# Recognition of a pentapeptide repeat protein by a nanobody

An arginine projects from a strand of this target, a Planococcaceae protein containing eight copies of the pentapeptide repeat. It places a positive charge beside a largely nonpolar patch of valine, alanine, glycine and leucine.

Target sequence: MKKSKRAEPLISESLDVKTFQEALDDYYLADCKISQETIAYEAGEAMHVDKVIFENVNFLEVQWPRSEFIDVQFINCDLSNADFSRSVFHRAEFHNSKLVGTNFAEAGIRHTLFKDCVLNYAVFGFSLCNTSRFESSLMRYADFYEAELKQTEFTGCDLNEVNFVETSLNGVDLSSNSFENIQVTIEKLAGCKVSEPQALAFARQLGLEIG

Starting nanobody: EVQLLESGGGLVQPGGSLRLSCAASGFTPDYYFDSWVRQAPGKGPEWVSGINSDIGLTYYADSVQGRFTISRDNSKNTLYLQMNSLRAEDTAVYYCARADEPSSYRARRGGYFDSRGQGTLVTVSS

The predicted pose of the binder on its target:
């Protein structure tokens, strides 16, 4: 199978450890590691985060729409209910993080990995996901309404009750994921790869009785 | 490598309008940030406006906010700057510039660009 060409974050091996307050300069945060902190910052303007590692950080329902995250890692963070709508993620990674109800509506997500995350109820409506991966994550009730998925993979995820209405699944391989029900637009399923049990699940959703 | 070619400059009266174009050719990276930068006679370069290639977020310097509009036509690989309500202080050579990696903040602040055009002169006479 041809591997994704996802680029990894370009982060220095030696980063100064700083508090968020120490590192922040005019909505700009760069070249540091922020660890074991609660961030409740109301930006009021777009945030710009560049070459930063967040480790064990609680983003207490931050409102950071229209923001930029370039070369960023979130490791064991809580980003539940954070607002990142209309934001850009380029070479970002989320590891072992809680993203329940996190708002990525209308975001541009490129070269980004979500691995071992809880994305239940996360919102990706109208987003552009390009060359990105969702891996080994819980994504129940996540919303991808009218999203664009380009070279984007879902591997080993729980996709039960995910909303893919109006989202083309052409070229998307769902076969390693699990779901009982998934919301789709039938006309946009062409080219989606599924397992035999998943094909039967779709048939049942359409009202077929299988003998 | 991308090559950038500006056009649309000229002489205009205060209060007038002008539309600049920047045609791009050659290699186009997966993600880039396009900007207009201007340089008035005897002054250093000033970043004017920018747009990202991904979701099309636009950014403007305070000096032009509300008067200038940046846009792209991806089918023509062309960047535009619509300049309205022009003032004498807008007189400058206007360049388009592309950064392959940096954020809008880095471009605005101190502005390493991977490519820049030759520029087009805008003169606002008063």
């Amino acid at each position: 199978m041809k591997k994704s060409k996802r680029a990894e974050p370009l982060i220095s091996e030696s980063l100064d450890v700083k508090t968020f307050q120490e590192a922040l300069d005019d909505y700009y945060l760069a070249d540091c590691k922020i660890s074991q902190e609660t961030i409740a910052y109301e930006a009021g303007e777009a945030m710009h985060v560049d070459k930063v590692i967040f480790e064990n950080v609680n983003f207490l329902e931050v409102q950071w729409p229209r923001s930029e995250f370039i070369d960023v890692q979130f490791i064991n963070c809580d980003l539940s209910n954070a607002d990142f709508s209309r934001s850009v993620f380029h070479r970002a990674e989320f590891h072992n993080s809680k993203l329940v109800g996190t708002n990525f509506a209308e975001a541009g997500i490129r070269h980004t990995l979500f691995k071992d995350c809880v994305l239940n109820y996360a919102v990706f409506g109208f987003s552009l996901c390009n060359t990105s991966r969702f891996e080994s994550s819980l994504m129940r009730y996540a919303d991808f309404y009218e999203a664009e998925l380009k070279q984007t993979e879902f591997t080993g995820c729980d996709l039960n009750e995910v909303n893919f209405v109006e989202t083309s699944l052409n070229g998307v391989d769902l076969s390693s994921n699990s779901f009982e029900n998934i919301q789709v637009t039938i006309e946009k399923l062409a080219g989606c790869k599924v397992s035999e049990p998943q094909a039967l699940a779709f048939a049942r959703q359409l009202g077929l009785e299988i003998g | 490598e991308v090559q950038l070619l500006e056009s649309g400059g000229g002489l205009v009266q205060p209060g007038g309008s002008l539309r600049l174009s920047c045609a791009a050719s050659g290699f186009t990276p997966d993600y880039y940030f396009d900007s207009w930068v201007r340089q008035a006679p005897g002054k250093g370069p000033e970043w004017v406006s920018g747009i990202n290639s991904d979701i099309g977020l636009t950014y403007y310097a305070d000096s032009v906010q509300g008067r200038f509009t940046i846009s792209r036509d991806n089918s023509k690989n062309t960047l535009y700057l619509q300049m309205n309500s022009l003032r004498a202080e807008d007189t400058a050579v206007y360049y388009c510039a592309r950064a392959d990696e940096p954020s809008s903040y880095r471009a605005r602040r101190g502005g390493y660009f991977d490519s820049r055009g030759q520029g087009t002169l805008v003169t606002v006479s008063s």

All structures and binding changes described here were computed by a model, with none measured. Residues are numbered sequentially along each chain, without an antibody numbering scheme.

In the starting model, target Arg110 formed a salt bridge with binder Asp54 in CDR2 and a hydrogen bond to the backbone of binder Asp30 in CDR1. The binder's Tyr31 and Ile55 covered target Val88, while CDR3 reached target Tyr28, His48, Asp50, Glu68 and Arg91. Each candidate was made from, and compared with, the incumbent, meaning the best design so far.

## 1. Y31S/D54Y/T58E

Y31S/D54Y/T58E weakened predicted binding. Binder Tyr31 had rested against target Val88 and His90, whereas serine only grazed target His90 and Arg110. Binder Tyr54 covered target Gly108 and Leu128 but gave up the salt bridge, and Glu58 found no lasting partner. The added packing apparently did not repay these losses.

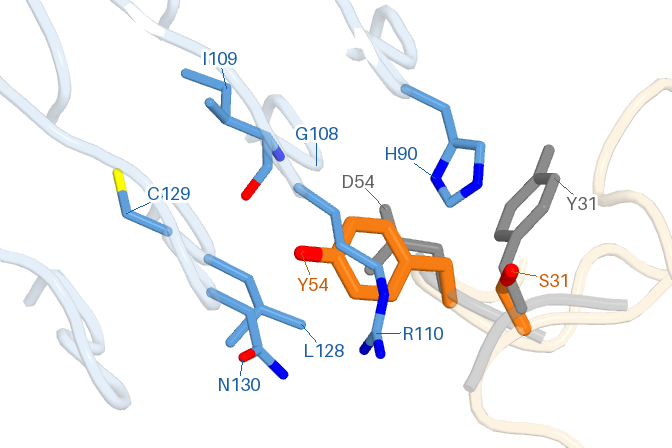
D54Y and Y31S are shown near target His90, Arg110 and Leu128, with old side chains gray, new ones orange and target residues blue. Each close-up shows one of several predicted models, with close polar atoms joined by dashes; the description keeps to bonds found in a majority of the models.

## 2. Y31L/Y105L/R108P

The predicted effect of Y31L/Y105L/R108P was strongly negative. The binder lost aromatic rings that had met target Val88 and His90 (Tyr31) and target Tyr28 and His48 (Tyr105). Proline may also have constrained CDR3, but no reliable pose emerged to show this.

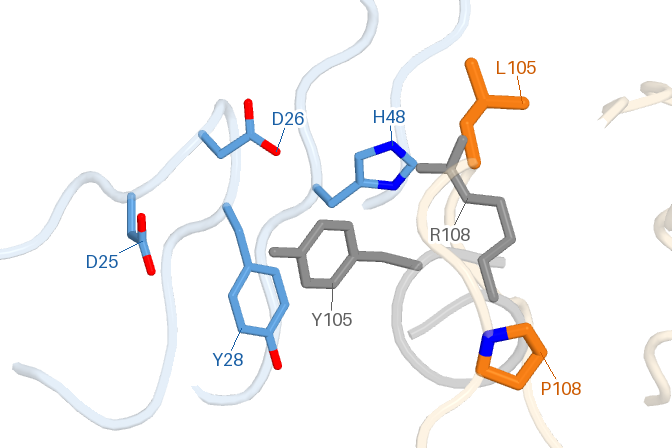
Y105L and R108P are overlaid on the earlier pose near target Tyr28 and His48.

## 3. Y31N/E101V/S103I

Predicted binding was much weaker with Y31N/E101V/S103I, and the nanobody's placement was uncertain. Valine removed the charge of binder Glu101, which had lain near the like-charged target Asp71 but paired with target Arg91. Losing that pairing and the ring of binder Tyr31 may have outweighed any relief from repulsion.

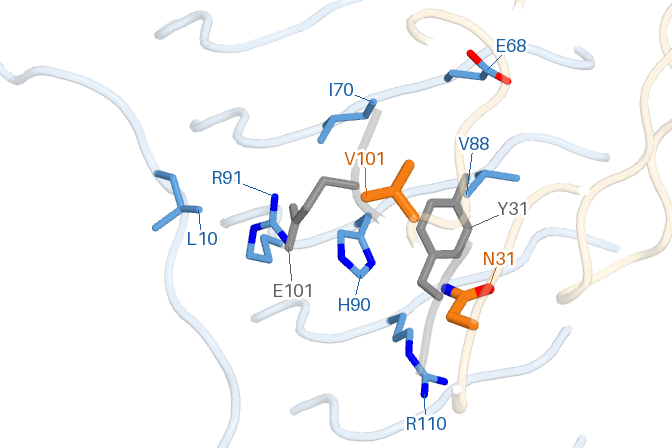
Y31N and E101V appear with target Val88, His90 and Arg91.

## 4. F33Y/D54W/R106Y

F33Y/D54W/R106Y had a large negative predicted effect. Binder Phe33 had made no persistent contact, but Asp54 and Arg106 had paired with target Arg110 and Asp50, respectively. Neutral rings cannot form those salt bridges, a plausible cost, although the new geometry was unresolved.

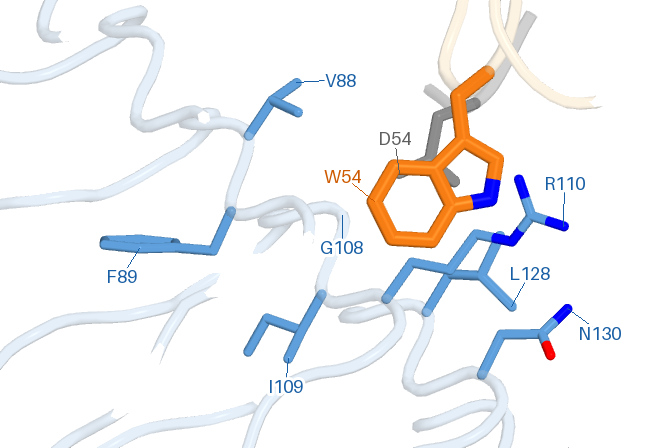
D54W is drawn beside target Gly108, Arg110 and Leu128.

## 5. Y31L/D54E/S103N

With Y31L/D54E/S103N, predicted binding was weaker. Binder Glu54 kept the salt bridge to target Arg110 and reached target Leu128, while Asn103 gained a hydrogen bond to target Asp50 and packing against target Ile70. Binder Leu31 retained target His90 but lost Val88. These mostly favorable changes did not readily explain the result.

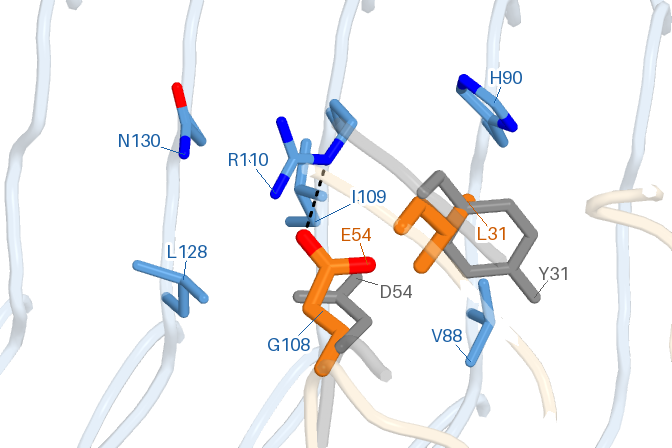
D54E and Y31L appear among target Val88, His90 and Arg110.

## 6. D30I/N52D/D54N

D30I/N52D/D54N sharply weakened predicted binding and left no dependable pose. Asparagine kept the size of binder Asp54 without the charge that complemented target Arg110. The new Asp52 may also have been poorly accommodated, since binder Asn52 had brushed the nonpolar target Val88.

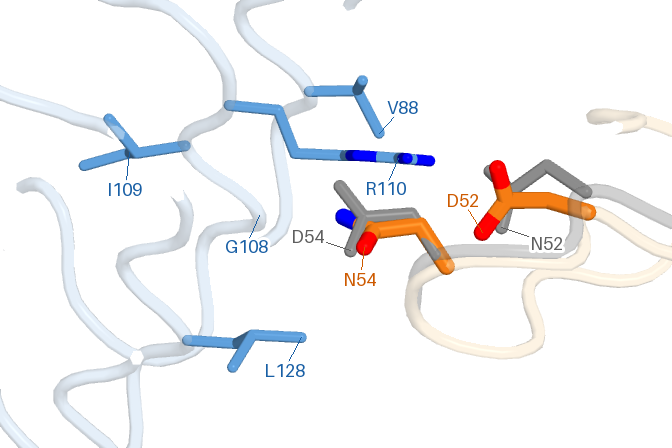
D54N and N52D are shown with target Val88 and Arg110.

## 7. D30G/I55A/S104N

For D30G/I55A/S104N, the predicted effect was strongly negative. Binder Ile55 had nestled among target Arg86, Val88, Ala107 and Leu128, a space alanine would fill less well. Binder Ser104 had hydrogen-bonded to target Glu68, perhaps too closely for a longer side chain. Without a trustworthy pose, both explanations remained tentative.

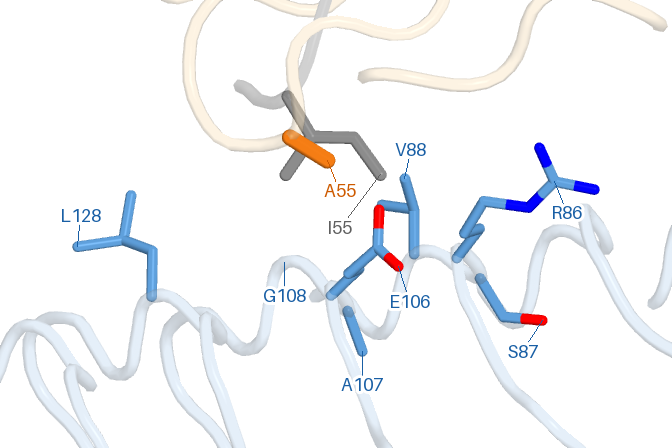
I55A is drawn among target Arg86, Val88, Ala107 and Leu128.

## 8. N52M/D54N/Y105V

Much weaker predicted binding followed N52M/D54N/Y105V. The binder again lost the charge facing target Arg110, and valine was probably too short to replace Tyr105 against target Tyr28 and His48. The new contacts could not be assigned.

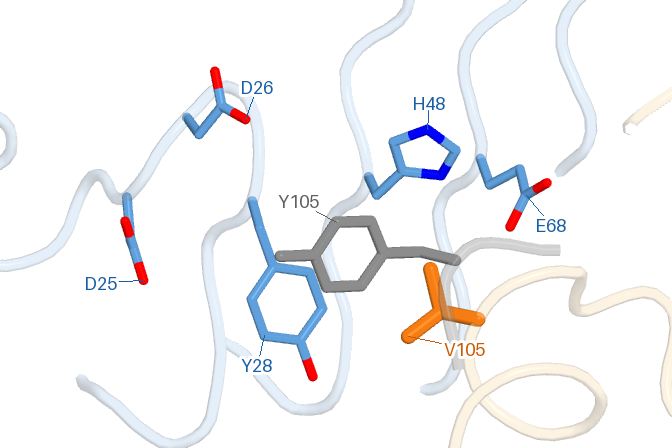
Y105V appears beside target Tyr28 and His48.

## 9. D54H/S104L/Y105K

D54H/S104L/Y105K made predicted binding far weaker, with no settled arrangement of the complex. The mutations removed the acid facing target Arg110, the hydroxyl facing target Glu68 and the ring facing target Tyr28. Their separate costs could not be distinguished.

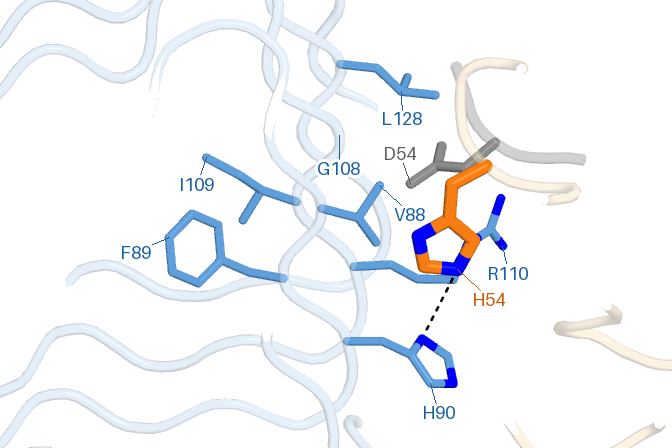
D54H is shown near target Gly108, Arg110 and Leu128.

## 10. Y31S/D54Y/T58D

The predicted effect of Y31S/D54Y/T58D was negative. Binder Tyr54 lay against target Gly108, Ile109, Arg110 and Leu128 and hydrogen-bonded to the target backbone, while Asp58 merely skimmed target Arg66. Binder Ser31 met target Arg110 instead of Val88 and His90. As in candidate 1, the new contacts seemed insufficient to replace the original ring and salt bridge.

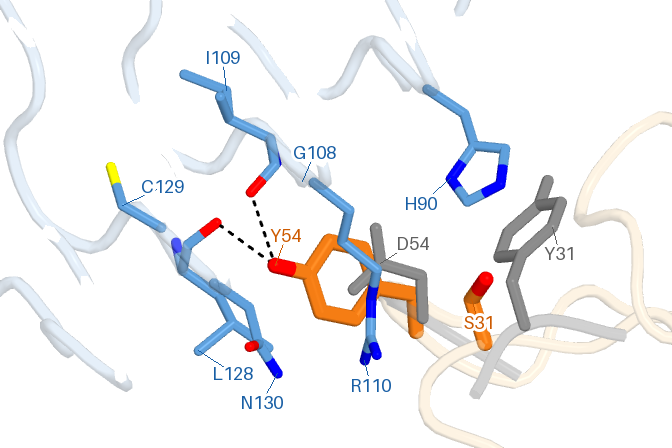
D54Y and Y31S appear with target Ile109, Arg110 and Leu128.

## 11. Y31Q/P102M/S103H

Y31Q/P102M/S103H greatly weakened predicted binding, leaving the pose in doubt. Binder Pro102 and Ser103 had only lightly touched target Ile70. Larger residues may have crowded that surface or reshaped CDR3, while glutamine removed the ring at binder position 31.

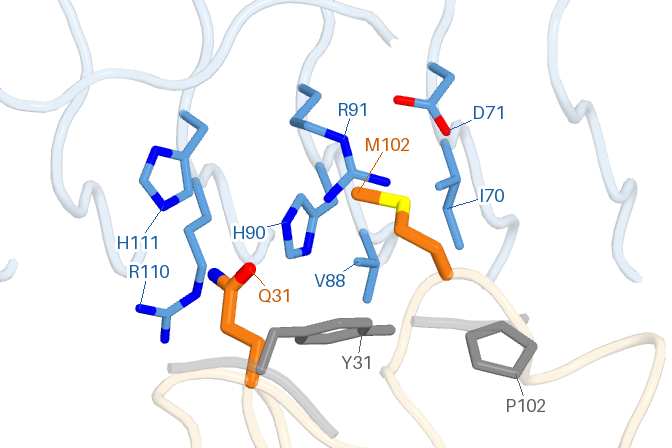
P102M and Y31Q are overlaid on the earlier pose near target Ile70, Val88 and His90.

## 12. Y31R/T58I/Y105D

Y31R/T58I/Y105D produced a strongly negative predicted effect. Charged residues replaced the binder tyrosines that had leaned on target His90 and Tyr28. Partly burying a charge is generally costly, although no credible pose showed whether that happened here.

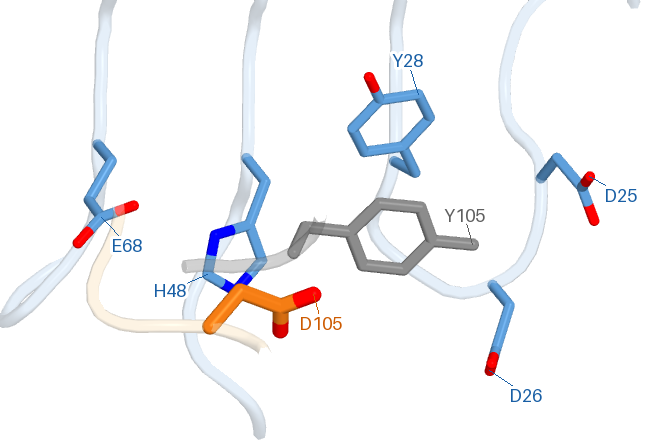
Y105D is drawn near target Asp25, Asp26, Tyr28 and His48.

## 13. D54Y/Y105L/R106Q

Predicted binding was far weaker for D54Y/Y105L/R106Q, which could not be placed reliably. Like candidate 4, it removed the charged partners of target Arg110 and Asp50. Losing the ring against target Tyr28 may have added to the cost.

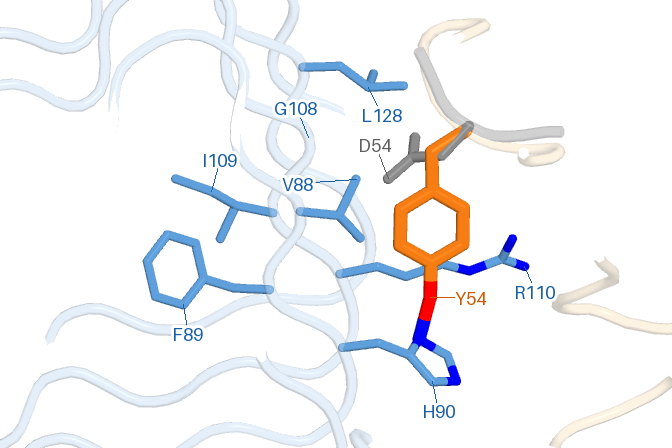
D54Y appears beside target Gly108, Arg110 and Leu128.

## 14. Y31F/D54F/L57I

Y31F/D54F/L57I had a negative predicted effect. The binder kept a ring at position 31, lost the acid facing target Arg110 and changed the branching of the side chain against target Arg66. An uncertain pose left the cause open, and the starting design remained the incumbent.

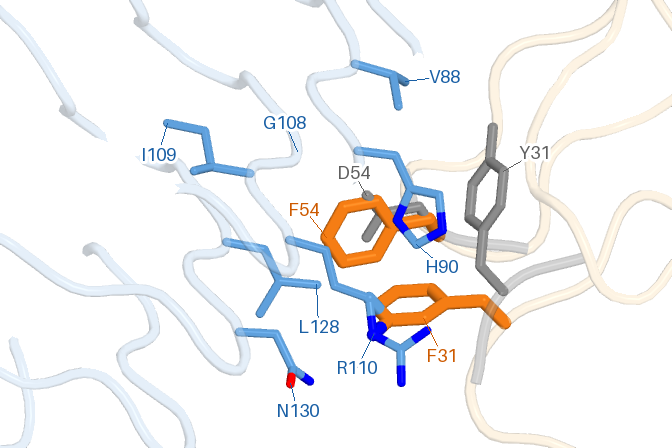
D54F and Y31F are shown with target Val88, His90 and Arg110.

## 15. Y31F/D54F/I55P

Y31F/D54F/I55P strengthened predicted binding, and all three mutations passed into a new incumbent. The pose shifted, with binder Phe54 giving up the salt bridge and spreading over target Ala107, Gly108, Ser127 and Leu128. Binder Pro55 kept only target Arg86 from isoleucine's partners, and Phe31 held no stable contact.

Glycine leaves the target backbone exposed, which can suit a flat ring. Candidate 14 had carried the same phenylalanines, however, so the difference lay in gaining Pro55, retaining Leu57, or both. Proline may have shaped CDR2 to seat the ring.

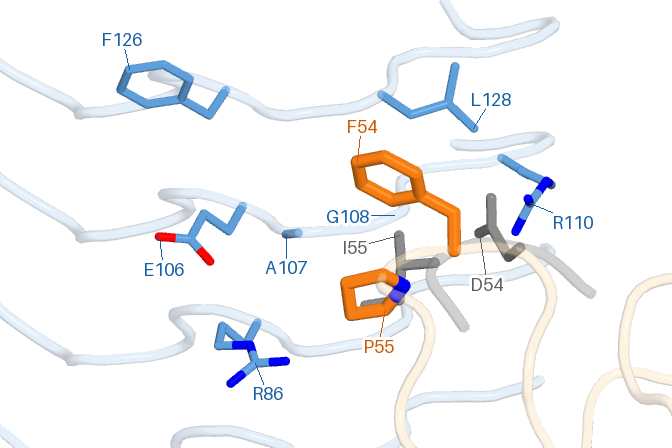
D54F and I55P appear among target Arg86, Ala107, Gly108 and Leu128.

## 16. S103D/S104T/Y105V

S103D/S104T/Y105V left predicted binding much weaker than the new incumbent's. Binder Thr104 lost serine's hydrogen bonding to target Glu68, Val105 lost the packing against target Tyr28, and Asp103 found no steady partner. The unchanged binder Arg106 also parted from target Asp50. An added acid near this acidic surface may have helped dislodge CDR3.

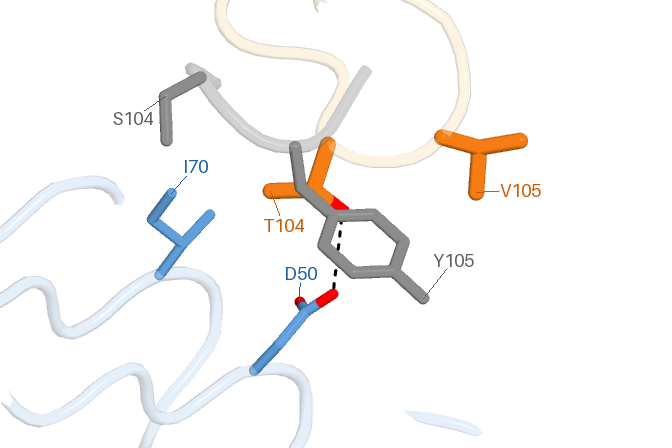
S104T and Y105V are shown near target Asp50 and Ile70, with the old binder overlaid on the new pose.

## 17. N52Y/E101D/S103N

The predicted effect of N52Y/E101D/S103N was positive, and the mutations were kept. Where binder Asn52 had only brushed target Val88, tyrosine packed against it and target Glu68, also hydrogen-bonding to the latter. Binder Asp101 preserved the salt bridge to target Arg91. Binder Asn103 hydrogen-bonded to target Asp50 and rested on target Ile70, against which binder Pro102 no longer packed.

Elsewhere, binder Phe31 settled onto target Val88 and His90, and Phe54 reached target Glu106. Asn103 had made the same contacts in candidate 5 without an overall gain, and no single mutation could be credited here.

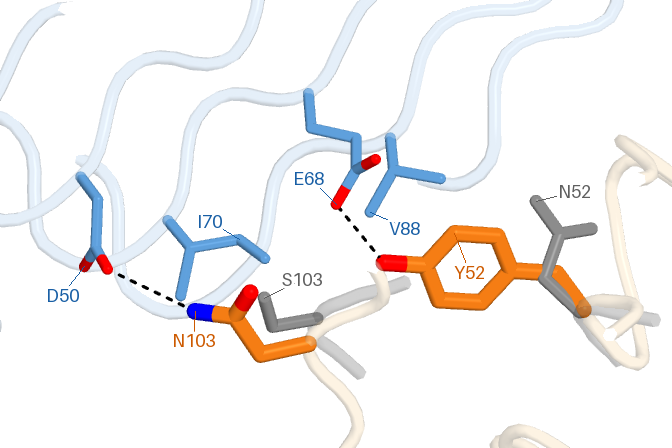
N52Y and S103N appear with target Asp50, Glu68, Ile70 and Val88.

## What the target favored

Candidate 17 was the best design, carrying Y31F/N52Y/D54F/I55P/E101D/S103N. Its predicted binding was far stronger than the starting nanobody's, and its interface was modelled with confidence.

Final sequence: EVQLLESGGGLVQPGGSLRLSCAASGFTPDFYFDSWVRQAPGKGPEWVSGIYSFPGLTYYADSVQGRFTISRDNSKNTLYLQMNSLRAEDTAVYYCARADDPNSYRARRGGYFDSRGQGTLVTVSS

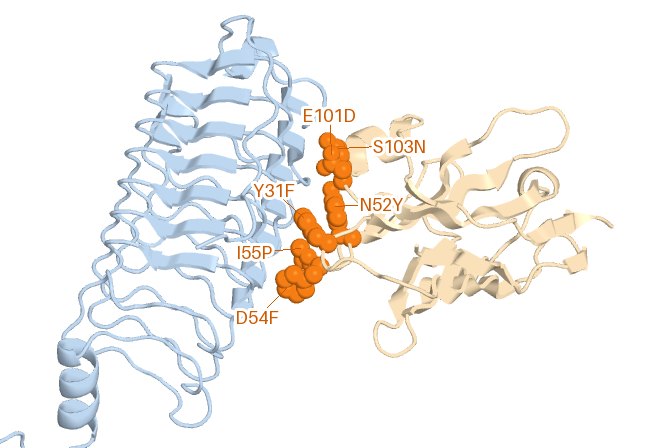
The final complex shows the target in pale blue and the binder in pale orange, with side chains changed from the start as orange spheres.

The predictions favored aromatic cover for the target's nonpolar patch: binder Phe31 on target Val88 and His90, Tyr52 between target Val88 and Glu68, and Phe54 across target Ala107, Gly108 and Leu128. Binder Pro55 and Leu57 accompanied these rings, meeting target Arg86 and Arg66. In this setting target Arg110 lay against binder Phe31 and needed no salt bridge.

Around the patch, they favored complementary charges, with binder Asp30 facing target Lys150, Asp101 facing target Arg91 and Arg106 facing target Asp50. Hydrogen-bond donors suited the target's acids, with binder Tyr52, Tyr59 and Ser104 at target Glu68 and binder Asn103 at target Asp50. Binder Tyr105 supplied a ring for target Tyr28.

The predictions disfavored every candidate that removed the ring at binder position 31 or 105, replaced Ser104, or neutralized position 101 or 106. A ring at position 54 was favored only as phenylalanine alongside Pro55. Because the mutations came in groups, these preferences apply most securely to the combinations tried.